The target is the plasmid maintenance system killer protein from Cytophagales.

Target sequence: MTIRFATQQLEDWFVGDYQGKQPFSEAVLKAYQKTIRKLDAADSLAILRQNKSLNFHPLKRDLEGKYAVRVNMQYRIILSIDDEGEIQILLIEQLTDYH

Starting minibinder sequence: SKYKGMTPEELIAKMKEKLPENEDDSDESKRIKKKFKQMVKLYNRIMAGAGKMSKEELEEKLEIVREVLRTLLYQLMAIIARVRARNQ

Computed backbone of the complex, before any changes:
């Protein structure tokens, strides 16, 4: 899937362009990178839905119209989908806990 | 933001310049090249239809293409830098 990032920080975390103290551990940021690579490698939303480890699902209420994927036991990625007719684009919006 | 001042046209030109410099043969690198080709096609389609869009609609579509291209260039340059560091 084609991927965009809502913030420069989310993008910097993915490419590994960061130094010093971060709001997440290195293990969490590596799991984030691995999760983004799984999204990148998936050819369609149908493939994302089939990947049980991603737990790709729609969100409700104040996050209606957005989706989540699992990073680990504590963290998830919140994303939205932009459909340009020929191509679906994943907008990575947030790395956050399950609270 | 990395490369934020570049137009879609400048980003396309830069990608064409830098893709041959990438010696990495991973699936990640192959996907960058595939997605770049897809974005060039989308850009060309948007420009071919520009006369049938409002100015605002055209700018919105081009900004999406610009941001995807910028993201691909950043990823590509990060890969190139890593490969060059390993070969030092």
């Amino acid at each position: 899937m084609t991927i965009r990032f809502a913030t420069q920080q989310l993008e910097d975390w993915f490419v590994g362009d960061y130094q010093g103290k971060q709001p997440f551990s290195e293990a969490v940021l590596k799991a984030y990178q691995k999760t983004i690579r799984k999204l990148d490698a998936a050819d369609s939303l149908a493939i994302l839905r089939q990947n049980k480890s991603l737990n790709f699902h729609p969100l409700k209420r104040d996050l209606e119209g957005k989706y989540a994927v699992r990073v680990n036991m504590q963290y998830r990625i919140i994303l939205s989908i932009d459909d340009e007719g020929e191509i679906q684009i994943l907008l990575i919006e947030q790395l956050t806990d399950y609270h | 933001s990395k490369y934020k001042g570049m137009t879609p046209e400048e980003l396309i030109a830069k990608m064409k310049e830098k893709l041959p410099e990438n010696e990495d043969d991973s699936d990640e690198s192959k996907r960058i090249k595939k997605k770049f080709k897809q974005m060039v096609k989308l850009y060309n389609r948007i420009m071919a239809g520009a006369g049938k869009m409002s100015k605002e609609e055209l700018e919105e579509k081009l900004e999406i293409v610009r941001e995807v291209l910028r993201t691909l260039l950043y990823q590509l340059m990060a890969i190139i830098a890593r490969v060059r560091a390993r070969n030092q």

All structures and outcomes here are computed, and none was measured in an experiment.

## Step 1: positions 1 and 35

Should we prioritize p.Ser1Tyr + p.Lys35Leu when choosing which binders to make?

Prediction: No, binding falls sharply, and the starting binder remains the working design.

In helix 2, binder Lys35 forms a salt bridge with target Asp40 and a hydrogen bond to the Met1 backbone. Leucine can make neither. At the binder's N-terminus, Tyr1 trades serine's bond to target Gln8 for contacts with Glu11, Val15 and Asp17. The lost lysine is a plausible cause, though the mutations are not tested separately.

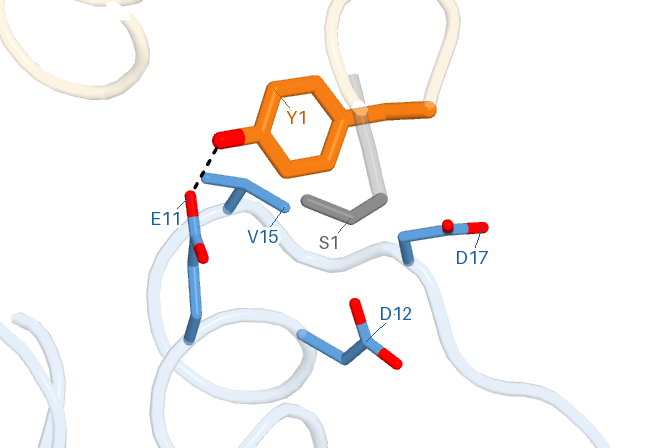
p.Ser1Tyr, with the old binder laid onto the new pose, the old side chain gray, the new one orange, and target Glu11, Asp12, Val15 and Asp17 blue. Here and below, any dashes link polar atoms that lie close in one sampled model; the description keeps to bonds found in a majority of the models.

## Step 2: positions 64 and 74

How would you characterise the impact of p.Ile64Leu + p.Tyr74Phe on the bound state?

Prediction: It is destabilised, so the pair is dropped.

Both positions lie in helix 3. Phe74 still rests against target Glu11 and Val15, but without tyrosine's hydroxyl it cannot hydrogen-bond to Asp12 and Asp17. Leu64 extends isoleucine's contact with target Glu84 to Arg4, Asp82 and Ile89, so touching more residues is no guarantee of a gain.

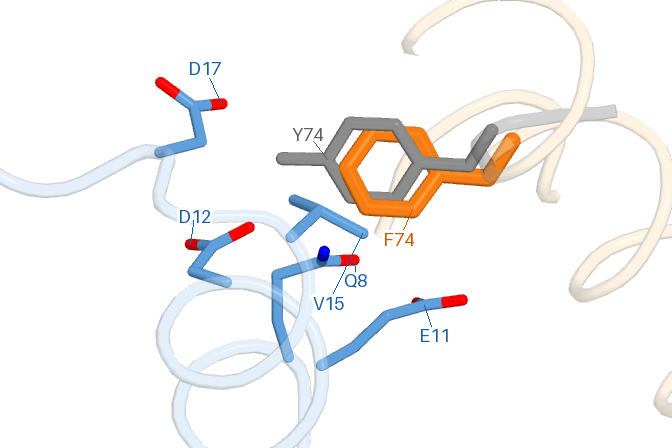
p.Tyr74Phe beside target Glu11, Asp12, Val15 and Asp17.

## Step 3: positions 1 and 31

Is p.Ser1Asn + p.Arg31Ala predicted to improve on the working design?

Prediction: No, the two are roughly equal, and the working design stays.

Asn1 gives up the hydrogen bond to target Gln8 and only grazes the surface. In helix 2, alanine is too short to replace Arg31's salt bridge with target Asp40 or its contact with Ala41. The contacts do not explain why these losses cost so little.

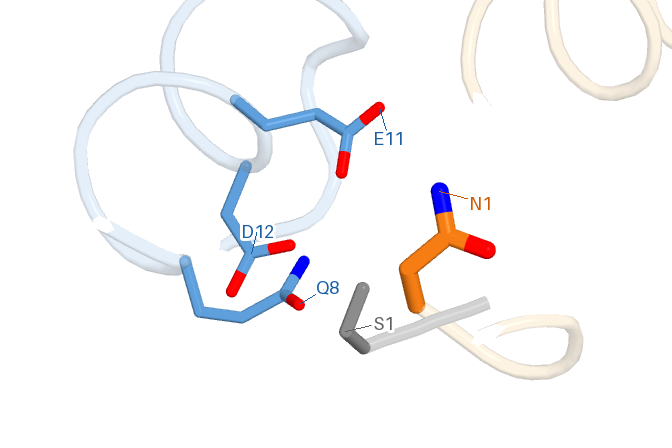
p.Ser1Asn near target Gln8, Glu11 and Asp12, with the old binder laid onto the new pose.

## Step 4: positions 68 and 74

Is the binder expected to be worse after p.Val68Pro + p.Tyr74Arg?

Prediction: Yes, it binds worse, and neither mutation is kept.

Arg74 suits its acidic surroundings, forming salt bridges with target Glu11, Asp12 and Asp17. Pro68, however, loses valine's snug fit against target Thr2, Arg4 and Ile89, and binder Met39 leaves target Ile87. The lost packing may outweigh the new charge pairs.

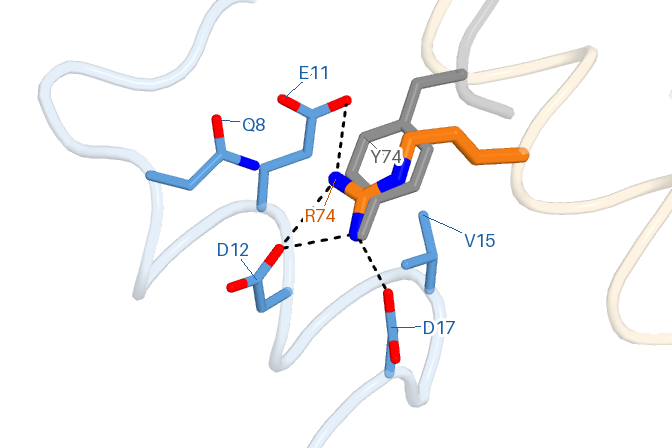
p.Tyr74Arg beside target Glu11, Asp12, Val15 and Asp17.

## Step 5: positions 35 and 67

Does p.Lys35Phe + p.Glu67Ile represent an improvement in predicted binding?

Prediction: No, it is a large regression and is discarded.

Hydrophobic side chains replace binder Lys35, partner of target Asp40, and Glu67, which lies in helix 3 against target Arg4. Both target charges plausibly prefer polar neighbours. The variant cannot be placed reliably on the target, so its new contacts are unknown.

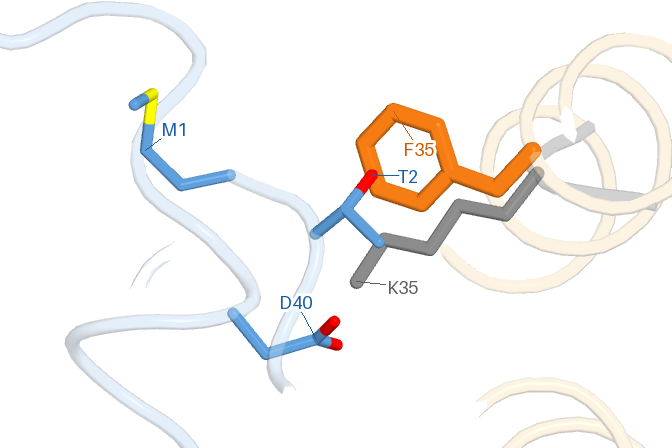
p.Lys35Phe with target Met1, Thr2 and Asp40.

## Step 6: positions 2 and 52

Is p.Lys2His + p.Lys52Glu tolerated without loss of predicted affinity?

Prediction: Yes, and affinity even improves. This becomes the working design.

Both are loop positions. Binder Lys2 bonds to target Gln8 through the backbone, whereas His2 hydrogen-bonds to Asp17. Position 52 has no lasting target contact before or after. The histidine offers the more visible explanation, but an indirect effect of the charge reversal is possible.

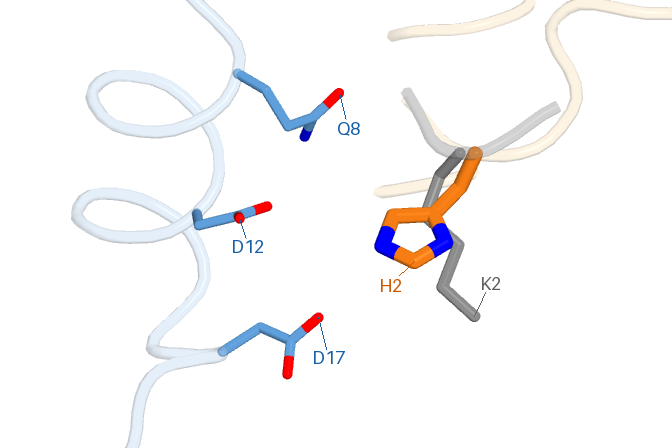
p.Lys2His near target Gln8, Asp12 and Asp17.

## Step 7: positions 42 and 74

Should p.Leu42Ile + p.Tyr74Gln move up the list of binders to make?

Prediction: No, binding falls, so we leave it aside.

In helix 2, Ile42 keeps leucine's contact with target Glu86 and adds Ile87. Gln74 stays against target Glu11 and Val15 but, although polar, loses the hydrogen bonds to Asp12 and Asp17. It may lack tyrosine's reach.

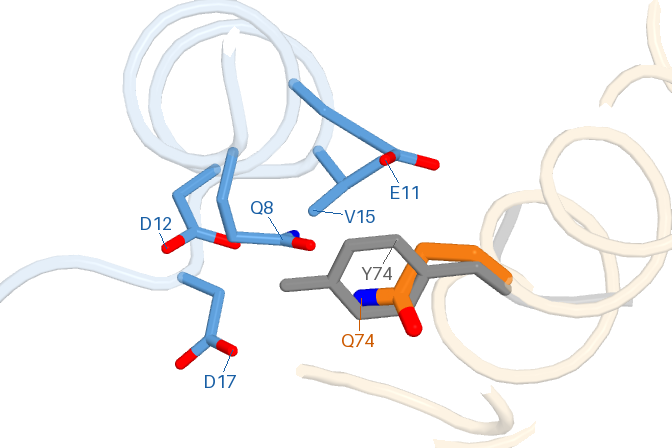
p.Tyr74Gln beside target Glu11, Asp12, Val15 and Asp17.

## Step 8: positions 31 and 67

What does p.Arg31Leu + p.Glu67Lys do to the modelled bound state?

Prediction: It destabilises it, and the working design stands.

Leu31 loses the salt bridge to target Asp40, Lys67 brings a positive charge close to target Arg4, and the binder shifts. Since Arg31 is removed at little apparent cost in step 3, repulsion at position 67 is the likelier culprit.

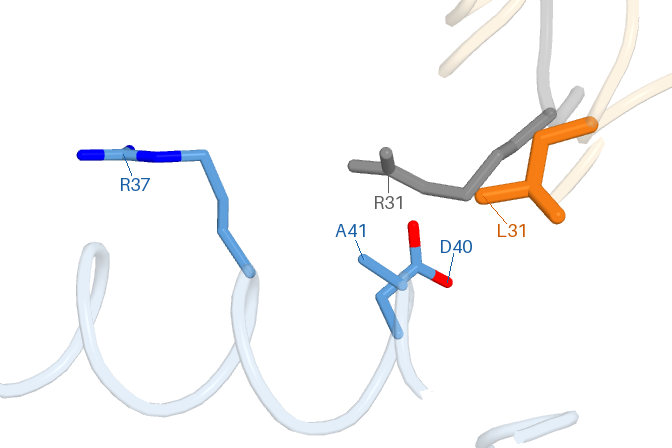
p.Arg31Leu near target Arg37, Asp40 and Ala41.

## Step 9: positions 45 and 67

Would you expect p.Arg45Phe + p.Glu67Gln to outperform the working design?

Prediction: No, it comes out about level and is not adopted.

Binder Glu67 only leans on target Arg4, while Gln67 hydrogen-bonds to it. In helix 2, Phe45 gives up arginine's salt bridge with target Glu86. As the pose shifts, binder Lys35 gains a bond to the target Asp40 backbone and Tyr74 loses its bond to Asp12. Gains and losses may cancel.

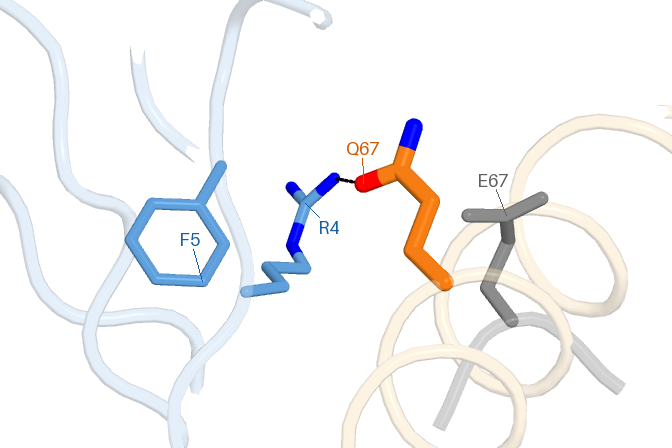
p.Glu67Gln beside target Arg4 and Phe5.

## Step 10: positions 67 and 75

Does p.Glu67Gln + p.Gln75Met leave us with a weaker predicted binder?

Prediction: No, it binds better, and both mutations are carried forward.

Gln67 again hydrogen-bonds to target Arg4. In helix 3, Met75 takes over glutamine's contact with target Phe14, and its flexible, nonpolar chain plausibly suits that ring better. The binder shifts, with Lys35 gaining contacts to target Thr2 and the Asp40 backbone. Binder Tyr74 loses its bonds to target Asp12 and Asp17, so these appear dispensable in this pose.

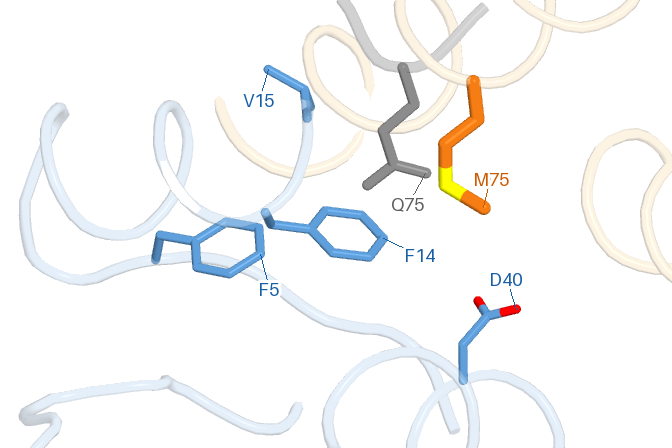
p.Gln75Met near target Phe5, Phe14, Val15 and Asp40.

## Step 11: positions 39 and 71

Is p.Met39Gly + p.Thr71Arg an advance in modelled binding?

Prediction: No, it is a severe setback and is rejected.

Gly39, in helix 2, has no side chain to replace methionine against target Ile87. In helix 3, Thr71 touches target Phe5 and Phe14 and hydrogen-bonds to Glu11, while Arg71 keeps only Phe5. Stripping one hydrophobic contact and putting a long, charged side chain at another could both hurt.

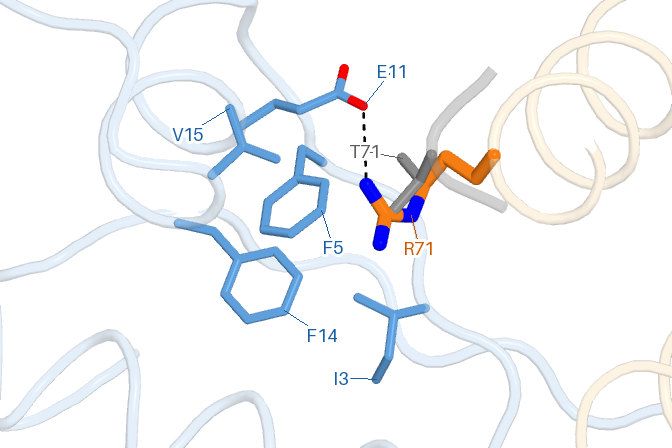
p.Thr71Arg among target Ile3, Phe5, Glu11, Phe14 and Val15.

## Step 12: positions 4 and 71

Can the binder take p.Lys4Tyr + p.Thr71Pro without losing predicted affinity?

Prediction: Yes, affinity rises, giving a new working design.

In the N-terminal loop, Tyr4 lies against target Gln8, as lysine did. Pro71 loses the hydrogen bond to target Glu11 but keeps Phe5 and Phe14, and binder Arg70 now also rests on Glu11. A compact, nonpolar ring may suit this aromatic patch, although proline usually strains a helix. Neither mutation can claim the gain alone.

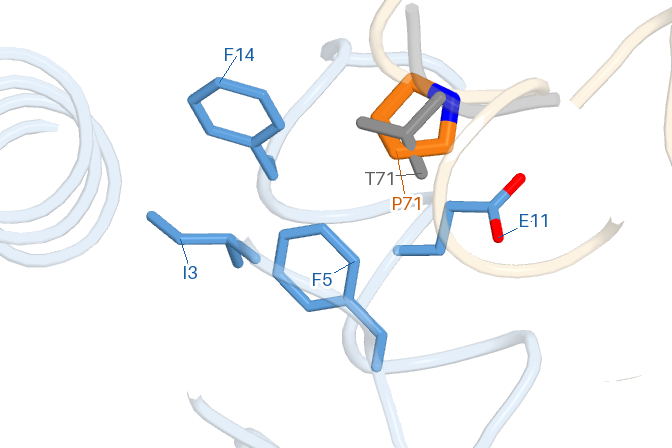
p.Thr71Pro among target Ile3, Phe5, Glu11 and Phe14.

## Step 13: positions 31 and 75

Does p.Arg31Gln + p.Met75Phe deserve priority for synthesis?

Prediction: No, binding drops, and the pair is passed over.

Gln31 loses the salt bridge to target Asp40 and merely brushes Asp43. Phe75 adds target Val15 to methionine's contact with Phe14, but binder Lys35 loses Thr2 and the Asp40 backbone. The rigid ring may disturb the neighbouring fit.

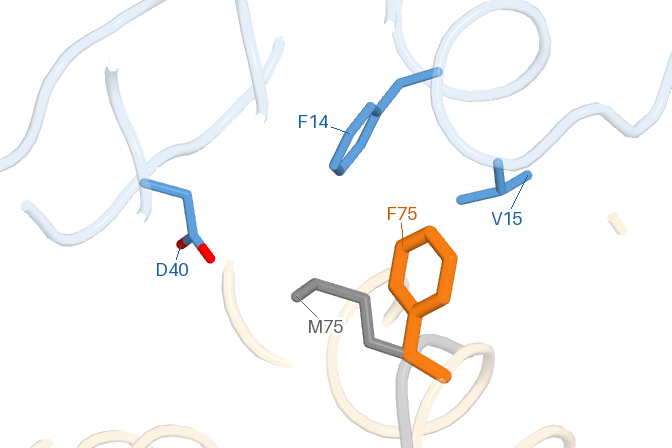
p.Met75Phe near target Phe14, Val15 and Asp40.

## Step 14: positions 31 and 64

How does the computed bound state respond to p.Arg31Lys + p.Ile64Ser?

Prediction: It is less stable, so the working design is retained.

Lys31 keeps the positive charge but moves its salt bridge from target Asp40 to Asp43 and bonds to the Ala41 backbone. Binder Ile64 spans target Arg4 and Glu84, whereas the small serine reaches only Arg4. Reduced packing may contribute to the loss.

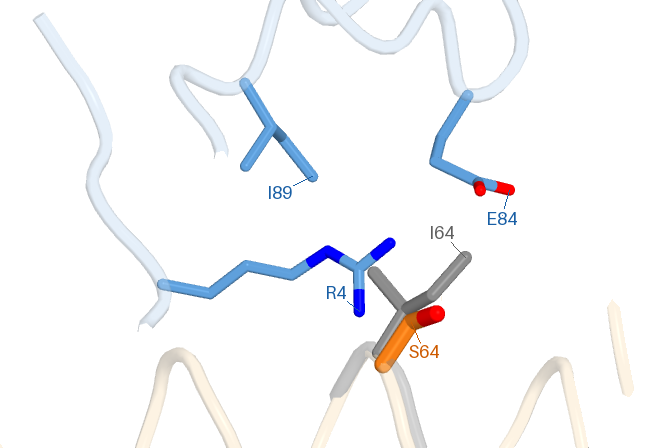
p.Ile64Ser near target Arg4, Glu84 and Ile89.

## Step 15: positions 35 and 67

Is p.Lys35His + p.Gln67Leu predicted to beat the working design?

Prediction: No, it falls behind and is not kept.

His35 hydrogen-bonds to target Thr2 and Asp40 but loses lysine's salt bridge and its bond to the Met1 backbone. Leu67 cannot hydrogen-bond to target Arg4 and hardly reaches it. Either loss of polar pairing could explain the result.

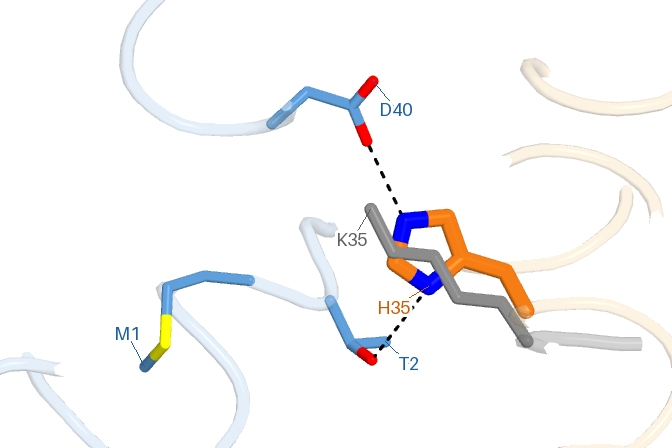
p.Lys35His beside target Met1, Thr2 and Asp40.

## Step 16: positions 64 and 70

Is predicted binding worse after p.Ile64Glu + p.Arg70Asn?

Prediction: Yes, far worse, and the working design is unchanged.

Glu64 still touches target Arg4 but puts a negative charge beside Asp82 and Glu84, and binder Lys61 loses its salt bridge to Glu84. In helix 3, Asn70 reduces arginine's salt bridge with target Glu11 to a hydrogen bond. Added repulsion and lost attraction probably compound.

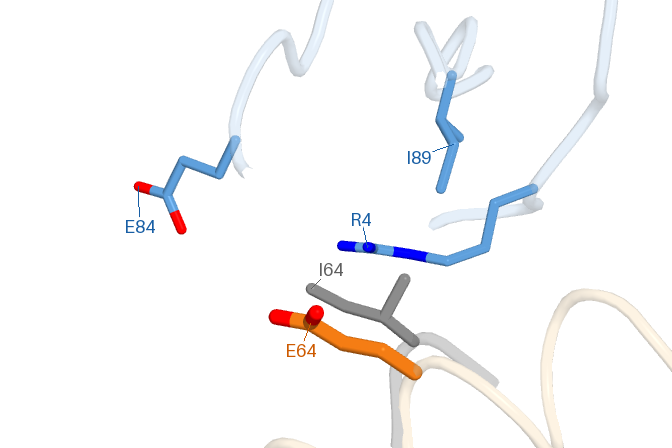
p.Ile64Glu near target Arg4, Glu84 and Ile89.

## What this target wants

The best design comes from step 12 and carries p.Lys2His + p.Lys4Tyr + p.Lys52Glu + p.Glu67Gln + p.Thr71Pro + p.Gln75Met. It is predicted to bind far better than the start, with a confidently modelled interface.

Final sequence: SHYYGMTPEELIAKMKEKLPENEDDSDESKRIKKKFKQMVKLYNRIMAGAGEMSKEELEEKLEIVRQVLRPLLYMLMAIIARVRARNQ

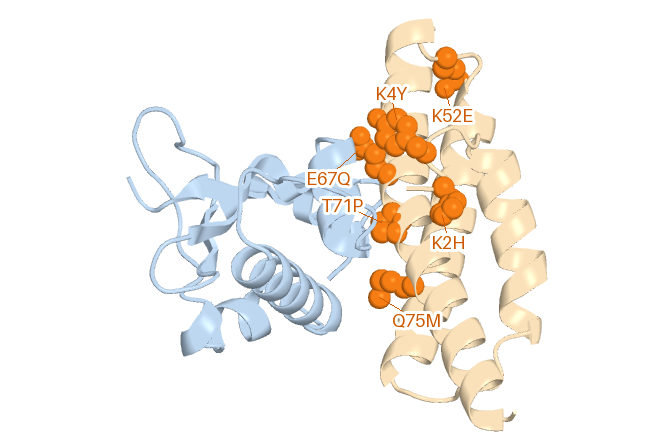
The final complex, with the target pale blue, the binder pale orange and the side chains that differ from the start as orange spheres.

Because mutations come in pairs, each single-position preference is an inference. The predictions favor nonpolar contacts along binder helices 2 and 3: Met39 on target Ile87, Ile64 across Arg4 and Glu84, Val68 on Thr2, Arg4 and Ile89, compact Pro71 on Phe5 and Phe14, flexible Met75 on Phe14, and Tyr74 on Val15.

Around these, they favor positive binder side chains facing the target's acids: Lys35 at Asp40, Lys61 at Glu84 and Arg70 at Glu11. Arg31 also pairs with Asp40, though the evidence that it is needed is mixed. Target Arg4 appears well served by a polar partner, glutamine at binder position 67.

The predictions argue against replacing binder Lys35 or Tyr74, shrinking Met39 or Ile64, and putting a long, charged side chain at position 71. They also disfavor a hydrophobic or positive residue at position 67, and a negative one at position 64.